The target was an IDEAL domain-containing protein from Bacillaceae: MQAEHFKIKGMEQQFVEFRYMEYNILLTRFEKIRVESSSEEARFLYFIYIFRKENKVVGKNQDKQTFNIICFNRVYHTYNEFMQNIDAILSEYILDEEELWKCLKLAKKLNPDYIRKLMNKE

The starting design was a 67-residue minibinder: MTKEEREEMYLSNLGRSIQATANEVGIGLTIEVFKLIHIAVMQVFLEGKLTEQTIYETKKRILEEND

This is the structural model for those sequences.
């Protein structure tokens, strides 16, 4: 489970993936890095997706695991709002408290101040 | 509906749209394909907003020069 970072033309999108049983949880933050207007602020958008593994079709060559999205959630606009809402959502799927804590810990990589805090060792 | 509310509606339906499209064309959805589509849609969404701003600034210059 690794965070991925994509940076293109004044935007940045970061992904965190966590696997639990038949589920893949995908958490992502989109950031508009370049603000061209003085009246616009940097914008963060947060998404959560929960996928369930599909059964392989007998007799077909399927080398890659496919998934169906089973939880569709609205977009979130702040880190705090996101973290509060995903705790409740994830609790419905990750029943093991230690695994839930691990997932929420990984989600903290999406905190806008995460890299800055690491560099300053706060 | 405000511009911000309309954008939130579109973004909140992004996952549904990706899944529905995959279902319609009969392809299986891998996590990597989902990520790629999500990135591409967000990039197009951002560039569309930049194009609108360019159009606005161009119209503004034309109006000012003709007045």
């Amino acid at each position: 489970m690794q965070a991925e970072h994509f940076k293109i033309k004044g935007m940045e999108q970061q992904f965190v993936e966590f696997r639990y049983m038949e589920y893949n949880i995908l958490l992502t933050r989109f950031e508009k890095i370049r603000v061209e207007s003085s009246s616009e602020e940097a914008r963060f958008l947060y998404f959560i997706y929960i996928f369930r593994k599909e059964n392989k079709v007998v007799g077909k060559n399927q080398d890659k695991q496919t998934f169906n999205i089973i939880c569709f959630n609205r977009v979130y606009h702040t880190y705090n709002e996101f973290m509060q809402n995903i705790d409740a959502i994830l609790s419905e799927y990750i029943l093991d408290e230690e695994e839930l804590w691990k997932c929420l810990k990984l989600a903290k990589k999406l905190n806008p101040d995460y890299i800055r805090k690491l560099m300053n060792k706060e | 509906m405000t511009k911000e509310e309309r954008e939130e509606m579109y973004l909140s339906n992004l996952g549904r749209s990706i899944q529905a499209t995959a279902n319609e064309v009969g392809i299986g959805l891998t996590i990597e394909v989902f990520k790629l589509i999500h990135i591409a849609v967000m990039q197009v969404f951002l560039e569309g907003k930049l194009t609108e701003q360019t159009i606005y600034e161009t119209k503004k210059r034309i109006l000012e020069e003709n007045d």

The site lay mostly on the target's strands, where Leu26, Phe30, Phe47, Tyr49, Phe51 and Ile69 offered a largely hydrophobic surface. Charged groups included target Glu4, Glu17 and Arg74. The binder met this site with helices 1 and 2 and the loop between them.

All structures and binding outcomes here were computed, not measured. Each variant carried two binder substitutions and was compared with its parent, the best design up to that point.

## Variant 1: G15I and R16Y

In helix 1, Gly15 grazed target Tyr49, Ile69 and Phe72, while Arg16 rested on Phe72. In this variant, predicted recognition of the target was far poorer. Ile15 met target Tyr49 and Phe72, but Tyr16 found no lasting partner, and binder Ser12 lost its hydrogen bond to the target Val75 backbone. Added bulk may have unsettled the helix.

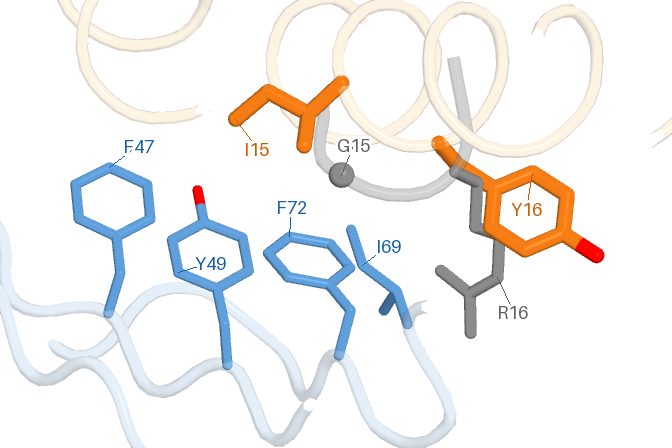
G15I and R16Y, with old side chains gray, new ones orange, and target Phe47, Tyr49, Ile69 and Phe72 blue. Only one of the repeated predictions is pictured each time, with dashes for its possible hydrogen bonds; the text counts only contacts that most of the models share.

## Variant 2: L29F and L46F

Loop residue Leu29 shared a backbone hydrogen bond with target Phe67 and touched Ile69; Leu46, in helix 2, contacted target Phe30 and Lys32. Modelled binding was weaker than the parent's. The binder shifted, Phe29 formed a backbone bond with target Asn68 instead, and Phe46 additionally reached target Arg43 and Leu45. Either ring may have needed more room than the original arrangement allowed.

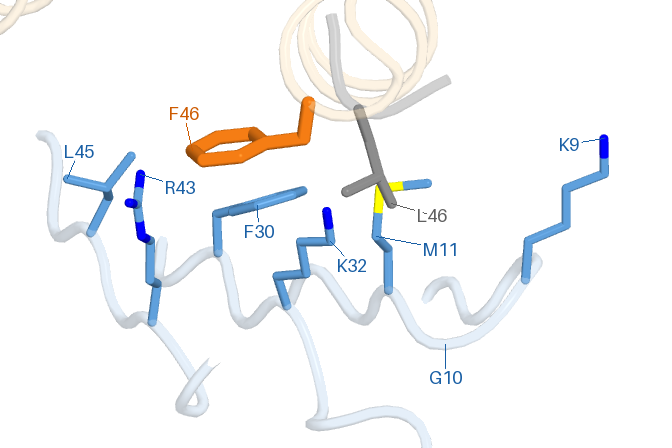
L46F with target Phe30, Lys32, Arg43 and Leu45.

## Variant 3: L29Y and Q43Y

Leu29 held the loop against target Phe67 and Ile69, and Gln43 in helix 2 lay on target Ile8 and Met11. Swapped into the parent, the tyrosines greatly impaired predicted binding. Tyr43 kept both partners, but the binder moved and Tyr29 only brushed the target, suggesting that the loop substitution was the costlier one.

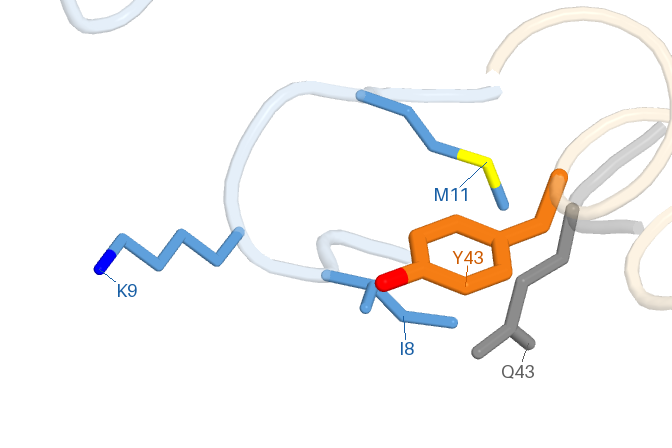
Q43Y with target Ile8, Lys9 and Met11.

## Variant 4: E8F and Q19R

In helix 1, Glu8 formed a salt bridge with target Arg74 and touched Val75 and His77; Gln19 hydrogen-bonded to the target Ile69 backbone. Against the parent, computed binding was weaker. Arg19 kept its bond and added one to target Asn68, while Phe8 retained the packing without the salt bridge. That loss, along with binder Ser12's bond to target Val75, may have outweighed the gain.

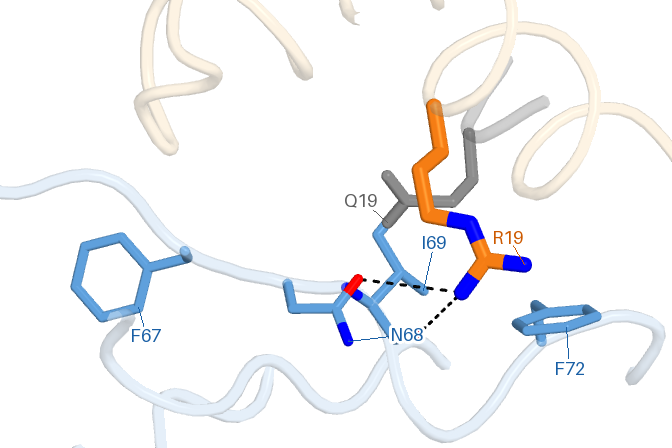
Q19R with target Phe67, Asn68, Ile69 and Phe72.

## Variant 5: L11E and G15Y

Leu11 in helix 1 sat against target Leu45, Phe47 and Val75, with Gly15 near target Tyr49. The variant's affinity was estimated to be far below the parent's. The binder could not be placed reliably, so its new contacts were unknown. A charge among hydrophobic groups and a ring replacing glycine were both plausible causes.

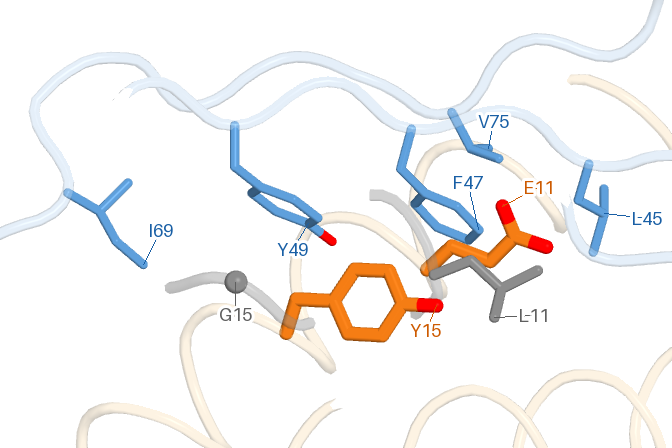
L11E and G15Y overlaid on the parent's pose, with target Leu45, Phe47, Tyr49 and Val75.

## Variant 6: L29F and F34V

Leu29 adjoined target Phe67 and Ile69, while Phe34 in helix 2 nestled among target Leu26, Tyr49, Phe51 and Ile69. Recognition was predicted to be much poorer, and no dependable arrangement emerged. Valine probably could not fill the ring's space, although the loop substitution may also have contributed.

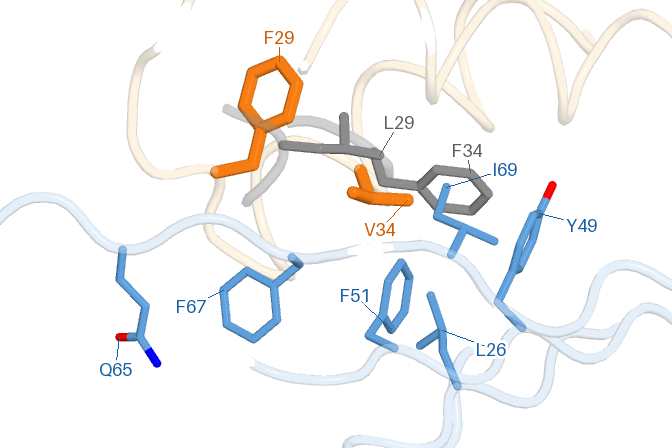
F34V and L29F with target Leu26, Tyr49, Phe51, Phe67 and Ile69.

## Variant 7: F34L and K35M

Next to Phe34 and its hydrophobic partners, Lys35 formed salt bridges with target Glu4 and Glu17 and lay across Phe15 and Leu26. Modelled binding was far weaker than the parent's. In a shifted pose, Leu34 retained only target Tyr49 and Phe51, and Met35 touched target Gln13 and Leu26. Reduced packing and lost charge pairing may both have mattered.

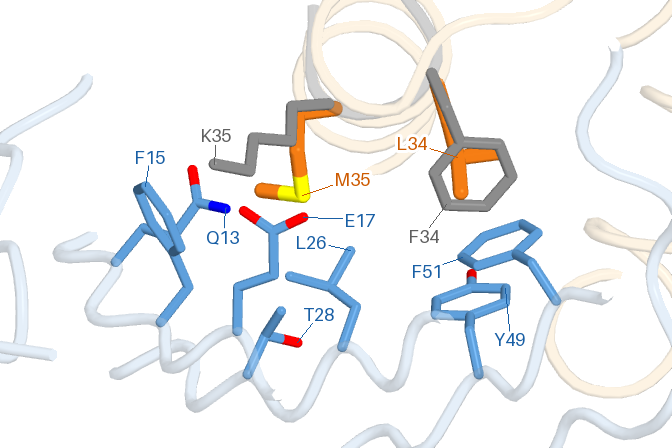
K35M and F34L with target Gln13, Glu17, Leu26, Tyr49 and Phe51.

## Variant 8: F34Y and M42D

Phe34 occupied the patch around target Phe51, and Met42, further along helix 2, covered target Phe30 and Phe47. These substitutions severely impaired predicted binding and left the binder's placement uncertain. Burying aspartate against aromatic rings was probably costly, and tyrosine's hydroxyl may also have fitted poorly.

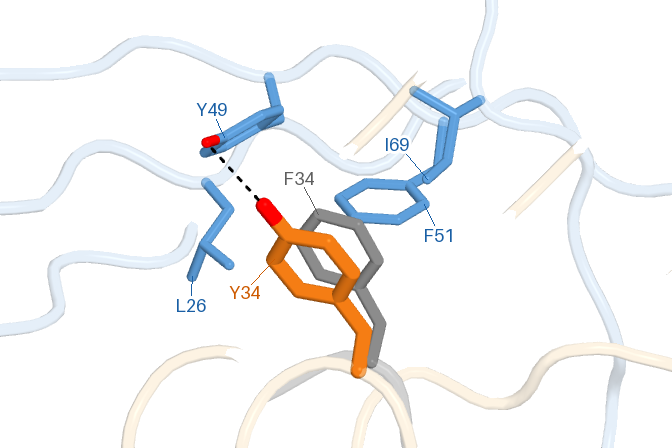
F34Y with target Leu26, Tyr49, Phe51 and Ile69.

## Variant 9: Q43F and E47D

Gln43 contacted target Ile8 and Met11, while Glu47, also in helix 2, skimmed target Lys9. Variant and parent were about equivalent in predicted binding, so the parent was retained. Phe43 kept the same partners and Asp47 had no persistent one. The ring apparently offered little beyond what glutamine supplied.

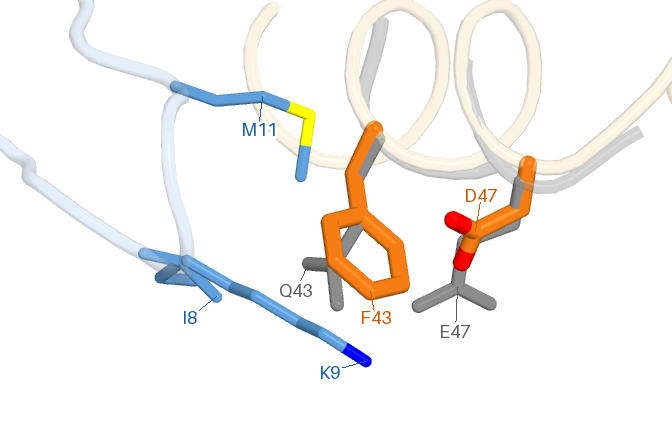
Q43F and E47D with target Ile8, Lys9 and Met11.

## Variant 10: L46A and L50P

Leu46 leaned on target Phe30 and Lys32; Leu50, in a loop, made no sustained target contact. Estimated affinity was higher than the parent's, and this variant became the new parent. Ala46 met target Met11 and Phe30, and binder Leu14 gained contact with target Phe47. The smaller side chain may have seated helix 2 better, or Pro50, still off the interface, may have stiffened its loop.

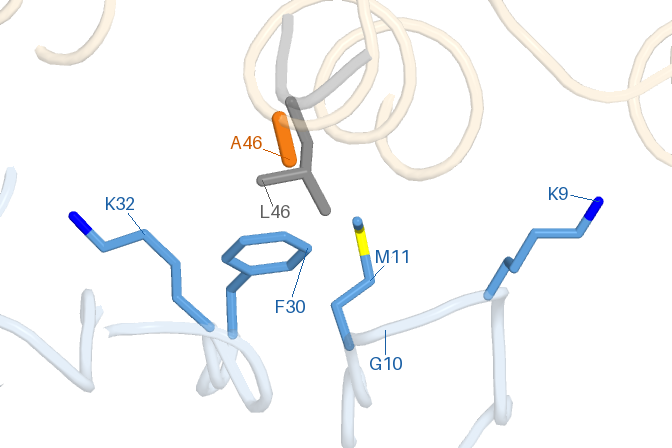
L46A with target Met11, Phe30 and Lys32.

## Variant 11: G28Y and L29S

Loop residue Gly28 lightly touched target Lys56 and Thr66, while Leu29 made its backbone bond with target Phe67. Predicted recognition was far poorer. The binder shifted, Tyr28 only grazed target Phe67, and Ser29 lost the bond. Although a backbone bond uses no side-chain atoms, the side chains probably helped position the loop for it.

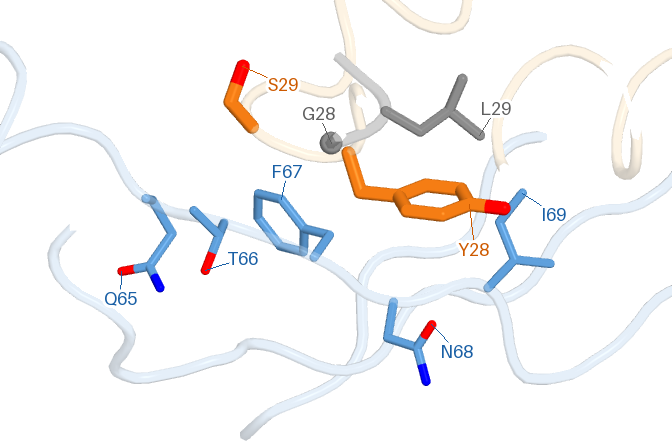
G28Y and L29S, with the parent overlaid on the variant's pose, beside target Thr66, Phe67 and Ile69.

## Variant 12: L14Y and G28S

Leu14 in helix 1 contacted target Phe47, and Gly28 lay near target Thr66. Computed binding was weaker than the parent's. Tyr14 hydrogen-bonded to target Tyr49, and Ser28 to the target Thr66 backbone. However, binder Arg16 and Phe34 lost target Phe72 and Leu26, respectively. The new bonds perhaps failed to repay the lost packing.

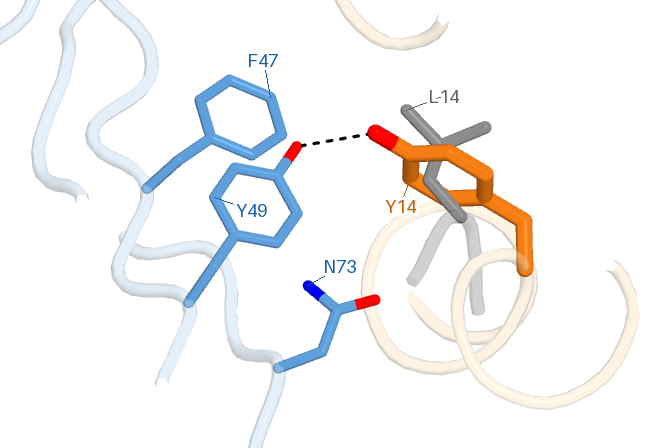
L14Y with target Phe47, Tyr49 and Asn73.

## Variant 13: L36K and K59S

Neither Leu36 in helix 2 nor Lys59 in helix 3 consistently touched the target. Together the substitutions boosted predicted binding, and both were carried forward in a new parent. Lys36 and Ser59 also stayed off the interface, so contacts did not explain the gain. An effect on the binder's own fold was possible.

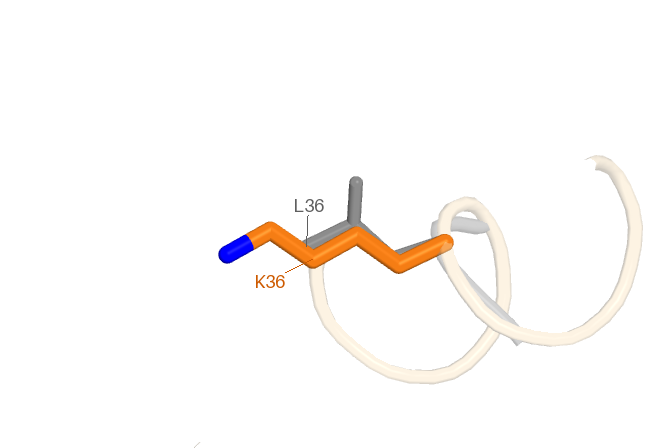
L36K, with no target residue close enough to be drawn.

## Variant 14: E8D and Q43R

In this parent, Glu8 touched and hydrogen-bonded to target His77, and Gln43 still lay on target Ile8 and Met11. Predicted binding was about equivalent, and the parent stayed. Asp8 kept the bond and added target Val75, while Arg43 had no regular partner. Packing at position 43 seemed dispensable, unless other gains offset its loss.

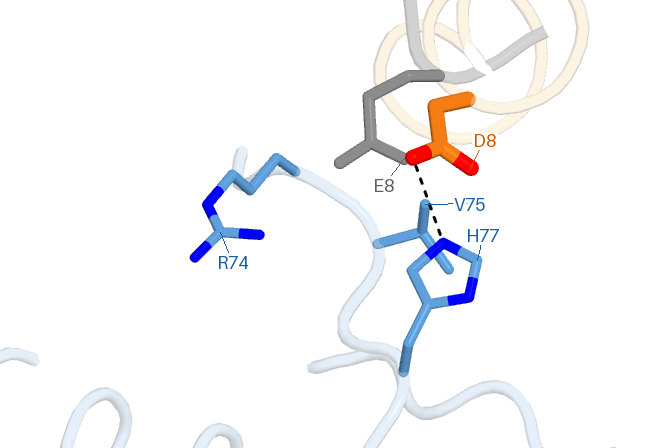
E8D with target Arg74, Val75 and His77.

## Variant 15: L14R and A46V

Leu14 now only brushed target Tyr49, and Ala46 contacted target Met11 and Phe30. Affinity was estimated to be lower than the parent's. Arg14 reached target Phe47 and hydrogen-bonded to Tyr49, but Val46 lost target Met11, and binder Ser12 lost its bond to target Val75. Either larger side chain may have disturbed the fit.

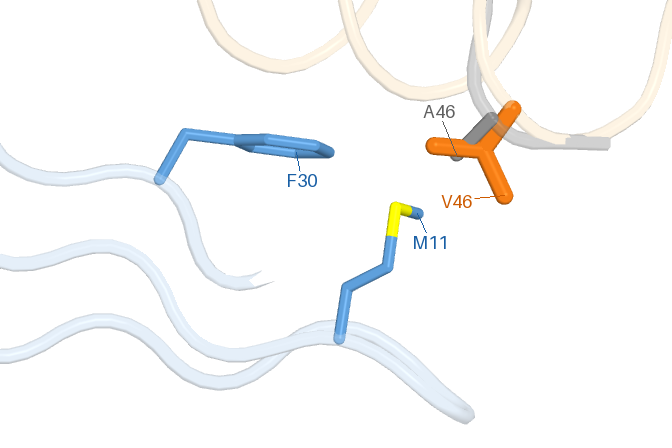
A46V with target Met11 and Phe30.

## Variant 16: E8D and S12N

Glu8 bonded to target His77, while Ser12 touched target Arg74 and bonded to the Val75 backbone. Predicted recognition was intact but no better, so the parent was kept. Asp8 and Asn12 preserved these interactions, which probably explained why the similar polar side chains were tolerated.

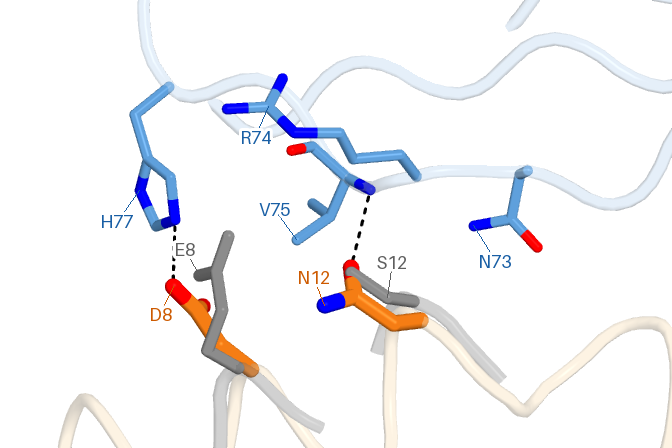
E8D and S12N with target Asn73, Arg74, Val75 and His77.

## Variant 17: L14F and G28A

Leu14 made glancing contact with target Tyr49, as Gly28 did with target Val58, Asn61 and Thr66. Modelled binding was weaker than the parent's. Phe14 hardly engaged the target, while Ala28 met target Phe67. Despite some new contacts, binder Ser12, Arg16 and Gln19 lost their respective interactions with target Val75, Phe72 and Ile69, suggesting that helix 1 sat less well.

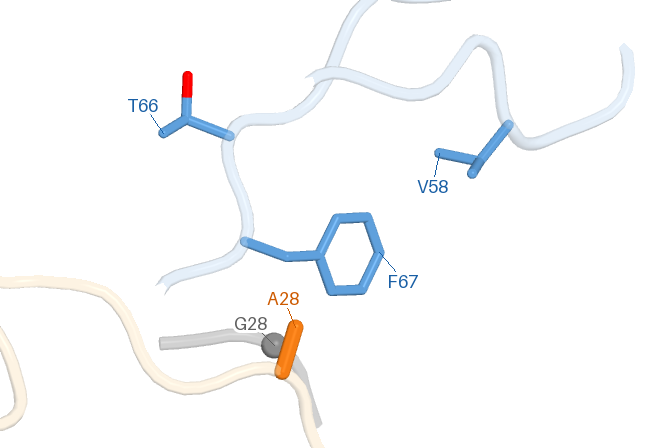
G28A with target Val58, Thr66 and Phe67.

## The final design and what the target favored

Variant 13 was the best overall, combining L46A, L50P, L36K and K59S: MTKEEREEMYLSNLGRSIQATANEVGIGLTIEVFKKIHIAVMQVFAEGKPTEQTIYETSKRILEEND

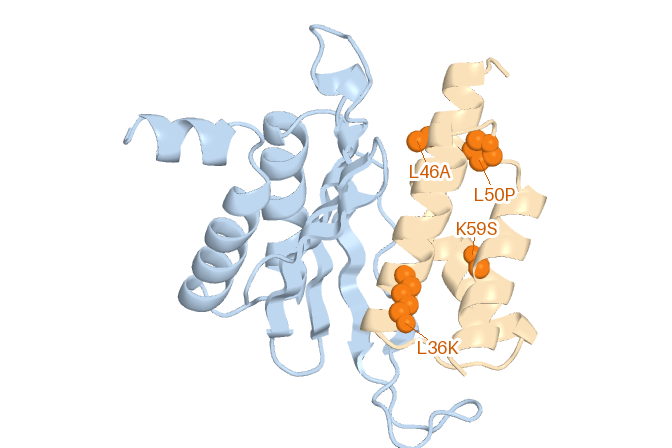
The final complex, with the target pale blue, the binder pale orange and side chains that differ from the start as orange spheres.

Its predicted binding was far better than the starting design's, and its interface was modelled with confidence. Because substitutions came in pairs, preferences at single positions remained inferences.

The predictions favored a hydrophobic binder face of Leu11, Ile31, Phe34, Ile39 and Met42 against the target's aromatic-rich strands. Polar side chains complemented it: binder Lys35 paired with target Glu4 and Glu17, binder His38 bonded to target Gln13 and Tyr49, and binder Ser12 and Gln19 bonded to the target backbone. The predictions also favored small residues at binder positions 15 and 46, and a Gly28–Leu29 loop that preserved the backbone bond to target Phe67. Binder positions 8 and 12 tolerated similar polar residues, and position 43 accepted phenylalanine or arginine.

The changes to avoid, by these predictions, were acidic residues at binder positions 11 and 42, replacements for Gly28, Leu29 or Phe34, loss of the charge at 35, and extra bulk at 14, 15 or 46. New contacts often came at the expense of existing ones, whereas the improvements kept the central interface and changed residues at its edge or beyond it.